The surface this antibody Fv covered was a mostly helical face of the Stage 0 sporulation protein A homolog from Clostridia, where hydrophobic side chains lay among charged and polar ones and loop residues completed the site.

Target sequence: MYCIAILTDQKQEGQNCAEYIRNYCTEKKIFPLIEIYQDQEQFFEWTRKTVPAVVLLALPGVSGLNAAEHLRSLYPKCGIIWCSDLDFSLHAFRMRIEYFFMKPMEEQKIKEGLSIWFERSKVI

Starting Fv: VH: QVQLVQSGAEVKKPGSSVKVSCKASGYTFDLYSDHWVRQAPGQGLEWIGVILADVGFTAYNQKFKGRATITADKSTSTAYMELSSLRSEDTAVYYCARREFDEELPNWGEVVWGQGTLVTVSS VL: QIQLTQSPSSLSASVGDRVTITCSASSSVFNVYWYQQKPGKAPKAWIYKTSNLESGVPSRFSGSGSGTDYTLTISSLQPEDFATYYCQQFNYDPATFGGGTKVEIK

All structures and binding outcomes here were computed, not measured. Numbering is sequential along each chain; binder residues carry VH or VL, and residues without a prefix are the target's. Each variant was built on and compared with the best design so far, the working design, which at first was the starting Fv.

For the VH Phe57→Ile + VH Phe101→Ile variant, the predicted affinity declined sharply. VH Phe57 in CDR-H2 had rested against target Gly61, Val62 and Leu86, and VH Phe101 in CDR-H3 against Arg94 and Met95. The variant could not be placed reliably on the target, so its contacts were unknown. Isoleucine is hydrophobic too, so ring size or shape may have mattered at one or both sites.

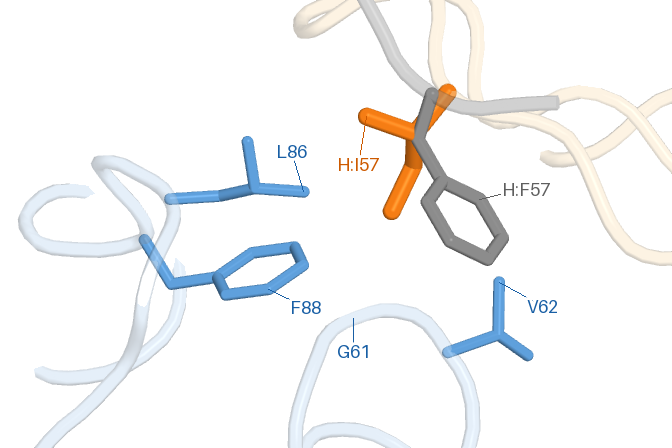
VH Phe57→Ile, with the old side chain in gray, the new one in orange, and target Gly61, Val62, Leu86 and Phe88 in blue. These views use one predicted model apiece and draw its polar contacts as dashes; the discussion ignores those that don't recur across predictions.

In terms of predicted binding, VH Leu52→Gln + VL Val29→Gln made the binder inferior to the working design. VH Leu52 in CDR-H2 had contacted Val62 and Phe88, while VL Val29 in CDR-L1 only grazed Arg48. No dependable complex emerged, but a polar amide would plausibly be a poor partner for the nonpolar side chains that the leucine had met.

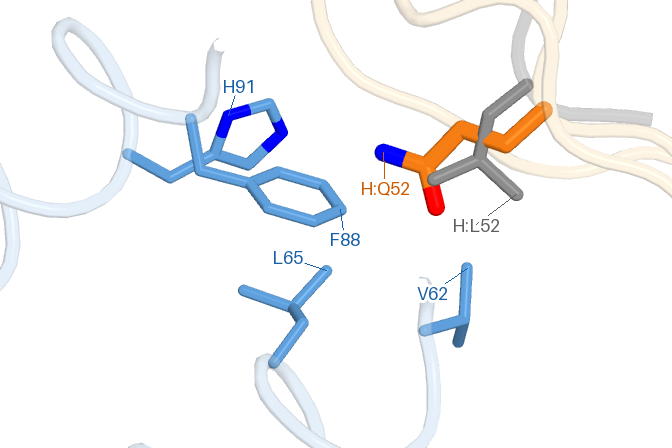
VH Leu52→Gln beside target Val62, Leu65, Phe88 and His91.

The VH Leu31→Asp + VH Val55→Tyr variant was predicted to bind far less strongly. VH Leu31 in CDR-H1 had nestled against Leu90, His91 and Arg94, and VH Val55 in CDR-H2 against the loop residues Leu86 and Phe88. The new arrangement was uncertain. Burying a carboxylate or accommodating a large ring in place of valine could each have been costly.

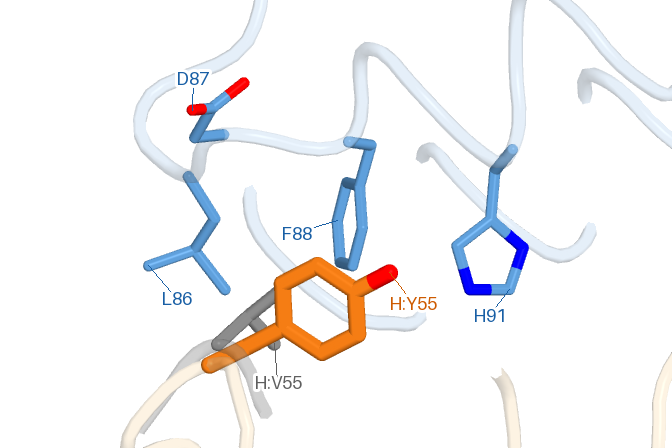
VH Val55→Tyr with target Leu86, Asp87, Phe88 and His91.

The expected effect of VH Leu31→Lys + VH Trp108→Tyr was much weaker binding. VH Trp108 in CDR-H3 had lain against Leu65 and Glu69, and tyrosine offers a smaller ring for that job. Lysine put a positive charge where leucine had touched Arg94. With no trustworthy model of the complex, both repulsion and lost packing remained guesses.

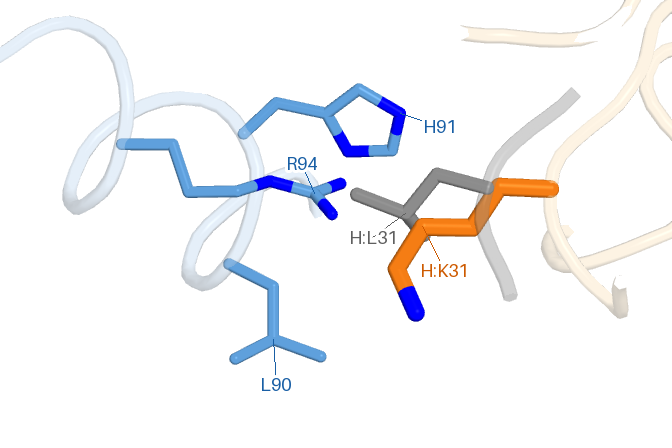
VH Leu31→Lys near target Leu90, His91 and Arg94.

The VH Val55→Asp + VL Lys49→Arg variant looked, by prediction, like a worse binder than the working design. VL Lys49 in CDR-L2 had no consistent target contact at this stage, and arginine preserved its charge. The likelier problem was an acid replacing the valine beside Leu86 and Phe88, although the variant's placement was too doubtful to confirm it.

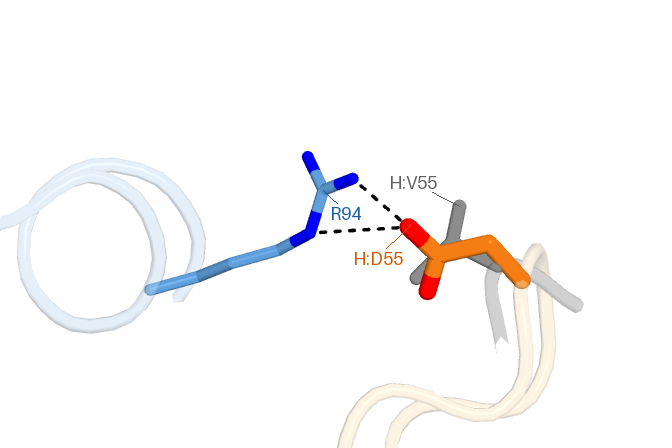
VH Val55→Asp and target Arg94, with the old binder overlaid on the new pose.

For the VL Phe90→Ile + VL Tyr92→Phe variant, the computed affinity improved, and it became the working design. Both positions lay in CDR-L3. VL Ile90 kept the backbone hydrogen bond to Asn66, a bond that does not require an aromatic side chain. VL Tyr92 had leaned on Gln40, Glu41 and Phe44, whereas VL Phe92 only brushed Gln40 and Asn66.

Nearby, Asn66 gained packing from VL Phe30 and a backbone hydrogen bond with VL Asn91, while across the interface VH Leu31 lost contact with Arg94. The light chain may have settled more favorably around Asn66, but neither mutation could be credited alone.

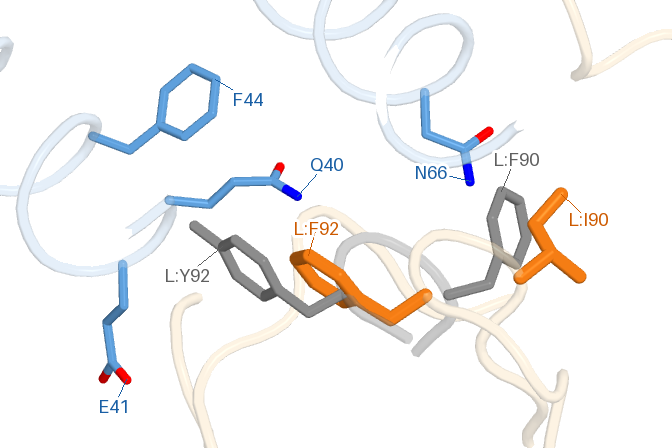
VL Phe90→Ile + VL Tyr92→Phe with target Gln40, Glu41, Phe44 and Asn66.

As a modelled partner for the target, the VH Val55→Lys + VH Phe57→Leu variant was far inferior to the working design. VH Val55 had been touching Phe88, and VH Phe57 had covered Val62 and Leu86. No credible pose remained to inspect. Presumably a charge, a smaller side chain or both left CDR-H2 poorly matched to this hydrophobic patch.

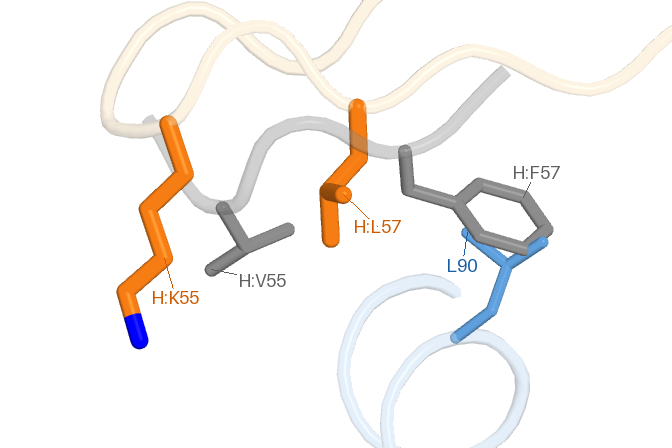
VH Val55→Lys + VH Phe57→Leu and target Leu90, with the old binder superimposed on the new pose.

The VH Phe57→Ile + VL Asn91→Ser variant was expected to bind much less strongly. It gave up the ring over Val62 and Leu86 and altered a CDR-L3 residue that made a backbone hydrogen bond to Asn66. Serine could in principle keep such a bond, which cast suspicion on the missing ring, but the new contacts could not be established.

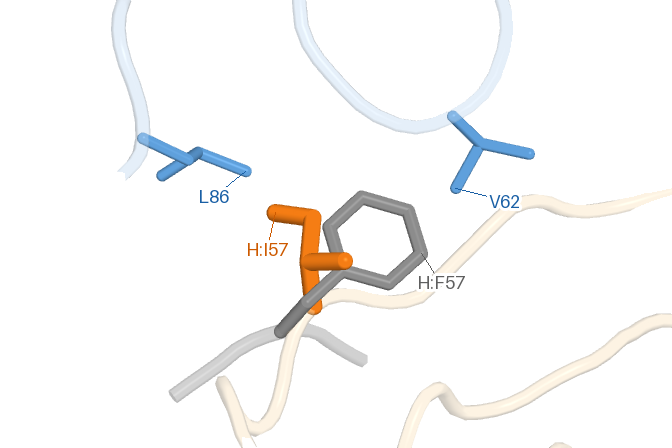
VH Phe57→Ile next to target Val62 and Leu86.

The predicted effect of VH Glu103→Asp + VH Asn107→Gly was much stronger binding, and both CDR-H3 mutations were carried forward. In the preceding working design, VH Glu103 had simply rested against Arg94; the shorter VH Asp103 kept that contact and formed a salt bridge as well. VH Asn107 had skimmed Glu69, and VH Gly107 lightly touched Glu69 and Met95.

VH Phe101 also gained packing against Leu65 and a backbone hydrogen bond to Arg94, and VH Leu31 recovered its contact with Arg94. Glycine permits backbone angles that other residues resist, so together with the shorter acid it may have let the loop seat more closely.

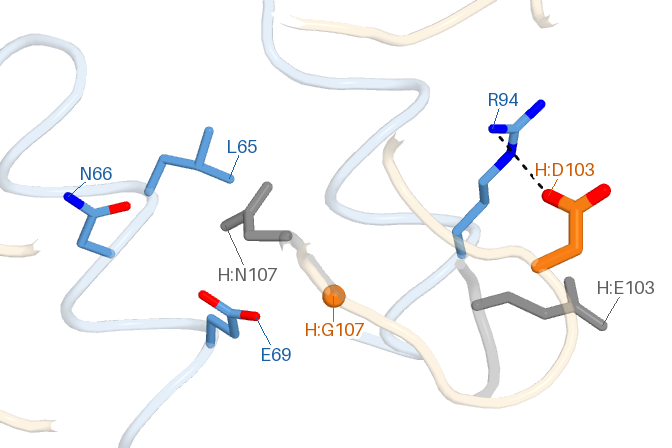
VH Glu103→Asp + VH Asn107→Gly with target Leu65, Asn66, Glu69 and Arg94.

In the modelling, the VH Leu31→Phe + VH Leu52→Ile variant looked like a far worse binder than the working design. VH Phe31 still reached Leu90, His91 and Arg94, while VH Ile52 only grazed Val62, which leucine had contacted properly. The salt bridge from VH Asp30 to Arg94 disappeared, and VH Phe101 lost both its Leu65 contact and its backbone bond to Arg94. The bulkier ring may have kept its own partners while disturbing its neighbors.

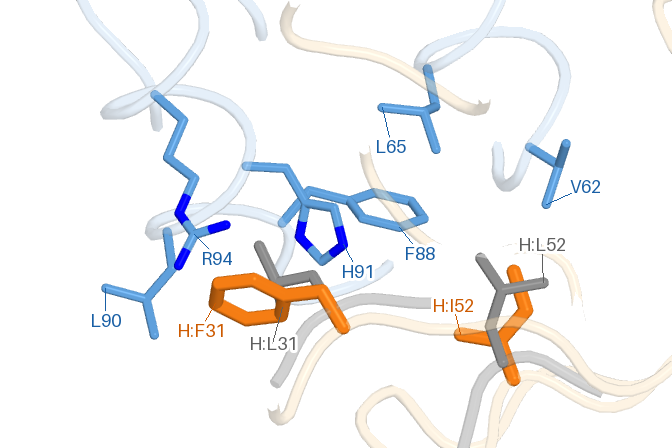
VH Leu31→Phe + VH Leu52→Ile among target Val62, Leu65, Phe88, Leu90, His91 and Arg94.

For the VH Phe101→Gly + VL Ser27→Asp variant, the predicted affinity fell steeply. VH Phe101 had spanned Leu65, His91, Arg94 and Met95, whereas VL Ser27 in CDR-L1 had no lasting contact with the target. The resulting complex was unreliable, but removing a side chain that bridged two helical stretches seemed the more likely cause.

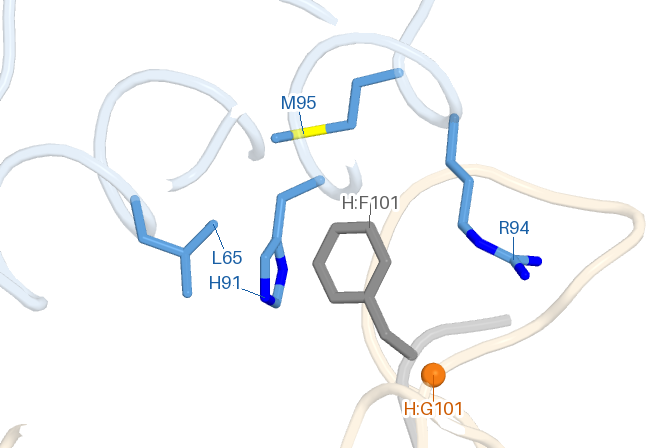
VH Phe101→Gly with target Leu65, His91, Arg94 and Met95.

In terms of computed binding, VH Leu52→Ile + VH Arg99→Phe made the binder superior to the working design, which it replaced. The contacts did not explain the gain. VH Ile52 traded firm contact with Val62 for light touches on Val62 and His91, VH position 99 in CDR-H3 made no steady contact before or after, and VH Phe101 lost its backbone bond to Arg94.

An effect on the loop's own conformation was possible. Since VH Leu52→Ile had now appeared in both a loss and a gain, the earlier loss pointed more toward VH Leu31→Phe, though neither was tested alone.

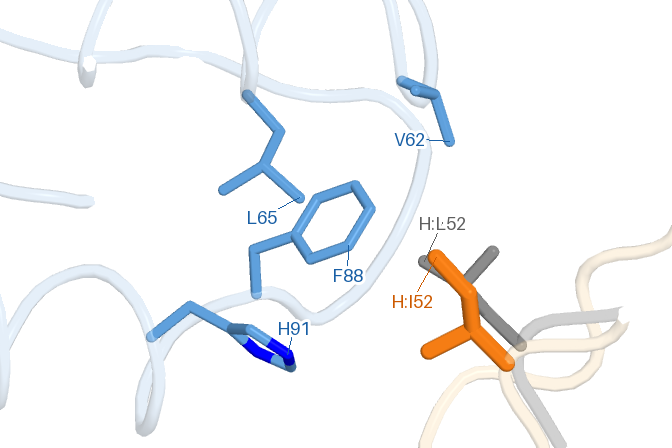
VH Leu52→Ile beside target Val62, Leu65, Phe88 and His91.

The VH Leu31→Asn + VH Phe101→Trp variant was predicted to bind far more weakly. VH Asn31 retained His91 but let go of Leu90 and Arg94. VH Trp101 kept Leu65, His91 and Met95 but also lost Arg94. VH Asp103 regained a salt bridge to Arg94 that had lapsed in the working design, yet this apparently could not offset the thinner packing around the arginine and Leu90.

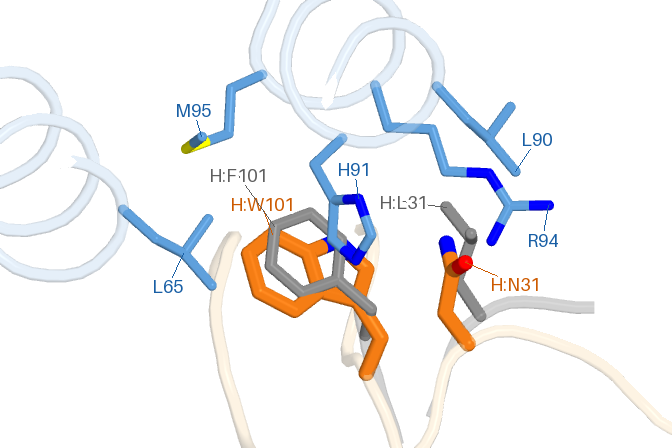
VH Leu31→Asn + VH Phe101→Trp with target Leu65, Leu90, His91, Arg94 and Met95.

The expected effect of VH Asp103→Glu + VH Trp108→Ile was weaker binding. VH Asp103 had lain against Arg94 and made a backbone hydrogen bond to Arg96, while glutamate merely brushed Arg94. VH Trp108 had covered Leu65 and Glu69, with a backbone hydrogen bond to the latter, and isoleucine held no consistent contact. Both sites loosened, so either could have contributed.

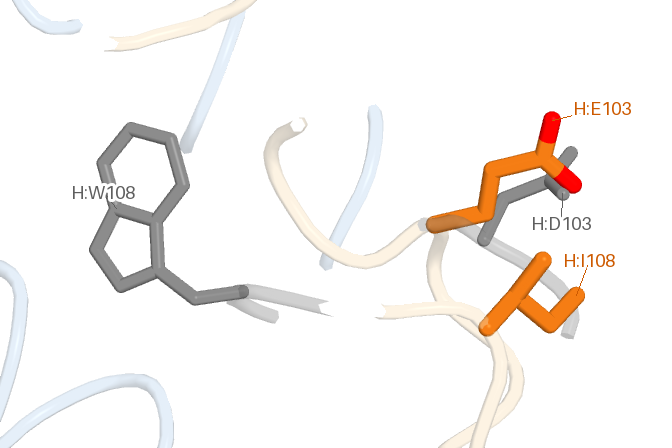
VH Asp103→Glu + VH Trp108→Ile, with the old binder overlaid on the new pose and no target residue near enough to draw.

The VH Phe57→Leu + VH Trp108→Ser variant looked, by computation, like a much worse binder than the working design. VH Leu57 kept Val62 and Leu86 and added Gly61, but VH Ser108 retained none of the tryptophan's contacts. VH Asp103 stopped packing against Arg94, while VL Ser28 picked up Glu41. The lost indole was the most visible explanation, although leucine may also have covered its patch less well than phenylalanine.

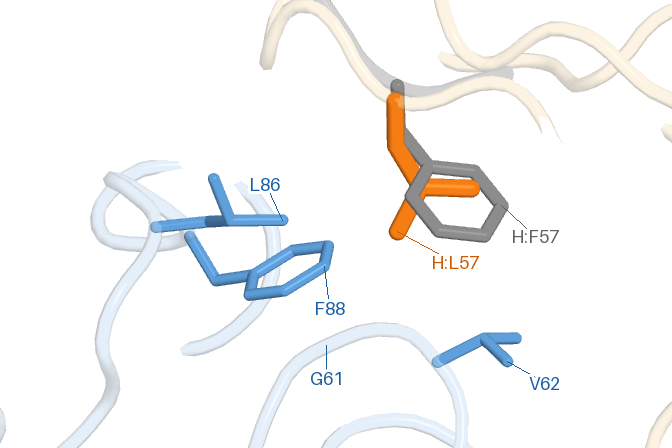
VH Phe57→Leu near target Gly61, Val62, Leu86 and Phe88.

For the VH Leu31→Ile + VL Asn91→Phe variant, the modelled affinity declined. VH Ile31 met the same target residues as leucine, and VL Phe91 kept the backbone bond to Asn66 while adding packing there. Elsewhere, VL Phe30 gained Ala67, and VH Asp103 exchanged packing against Arg94 for a salt bridge. VL Ile90, however, lost its backbone bond to Asn66, and VH Trp108 its packing against Glu69. The altered shapes may have shifted adjacent loops despite fitting locally.

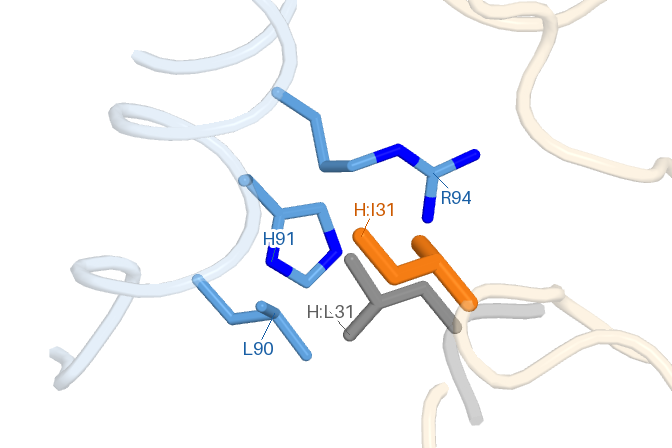
VH Leu31→Ile with target Leu90, His91 and Arg94.

In terms of predicted binding, VH Ile52→Thr + VH Val55→Gly left the binder far inferior to the working design. VH Ile52 had only skimmed Val62 and His91, but VH Val55 had sat against Leu86 and Phe88. The variant had no convincing placement. Both mutations removed nonpolar surface from CDR-H2, and glycine may also have made the loop more mobile.

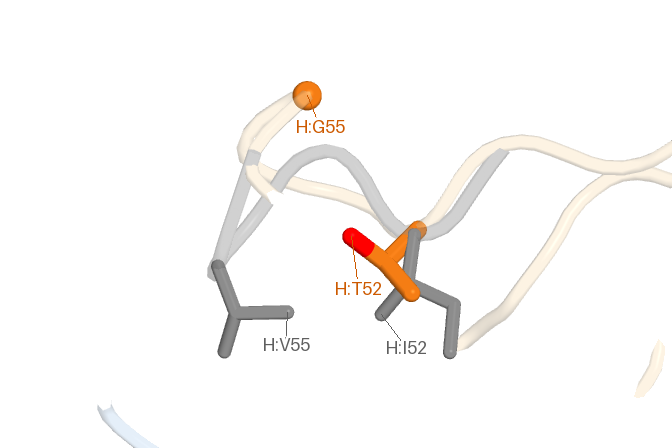
VH Ile52→Thr + VH Val55→Gly, with the old binder superimposed on the new pose and no target residue within drawing range.

The best design overall was therefore the one produced by VH Leu52→Ile + VH Arg99→Phe, which also carried VL Phe90→Ile + VL Tyr92→Phe and VH Glu103→Asp + VH Asn107→Gly. It was predicted to bind far better than the starting Fv, and its interface was modelled with confidence.

Final Fv: VH: QVQLVQSGAEVKKPGSSVKVSCKASGYTFDLYSDHWVRQAPGQGLEWIGVIIADVGFTAYNQKFKGRATITADKSTSTAYMELSSLRSEDTAVYYCARFEFDDELPGWGEVVWGQGTLVTVSS VL: QIQLTQSPSSLSASVGDRVTITCSASSSVFNVYWYQQKPGKAPKAWIYKTSNLESGVPSRFSGSGSGTDYTLTISSLQPEDFATYYCQQINFDPATFGGGTKVEIK

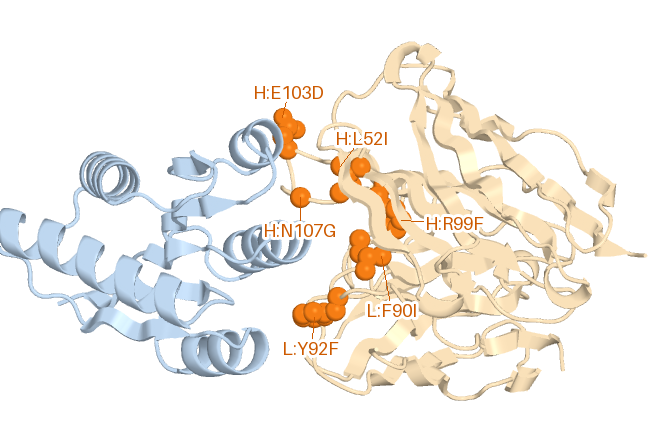
The whole final complex, with the target in pale blue, the binder in pale orange and the side chains that differ from the start as orange spheres.

For this target, the predictions favored surrounding Arg94 with both acids and hydrophobic packing, which suits an arginine's charged tip and aliphatic stem. In the final model, VH Asp30 supplied the salt bridge, VH Asp103 lay alongside, and VH Leu31 and VH Phe101 packed against it and the neighboring helical residues. The patch of Val62, Leu86 and Phe88 was best served by a compact hydrophobe, VH Val55, and an aromatic ring, VH Phe57. Leu65 and Glu69 favored the large indole of VH Trp108, with VL Lys49 adding a salt bridge to Glu69 and VH Pro106 covering Met95.

The light chain held Asn66 through backbone hydrogen bonds at VL Ile90 and VL Asn91, while VL Phe30 lay against Phe44, Asn66 and His70. The favorable mutations were supported only as pairs, with the largest predicted gain coming from a short acid at VH 103 together with glycine at VH 107.

With the same caution about pairs, the predictions argued against charged, polar or bulkier residues at VH 31, polar ones at VH 52, and charge, bulk or glycine at VH 55. They also disfavored shrinking VH Phe57 or VH Trp108, and making VH Phe101 either smaller or larger.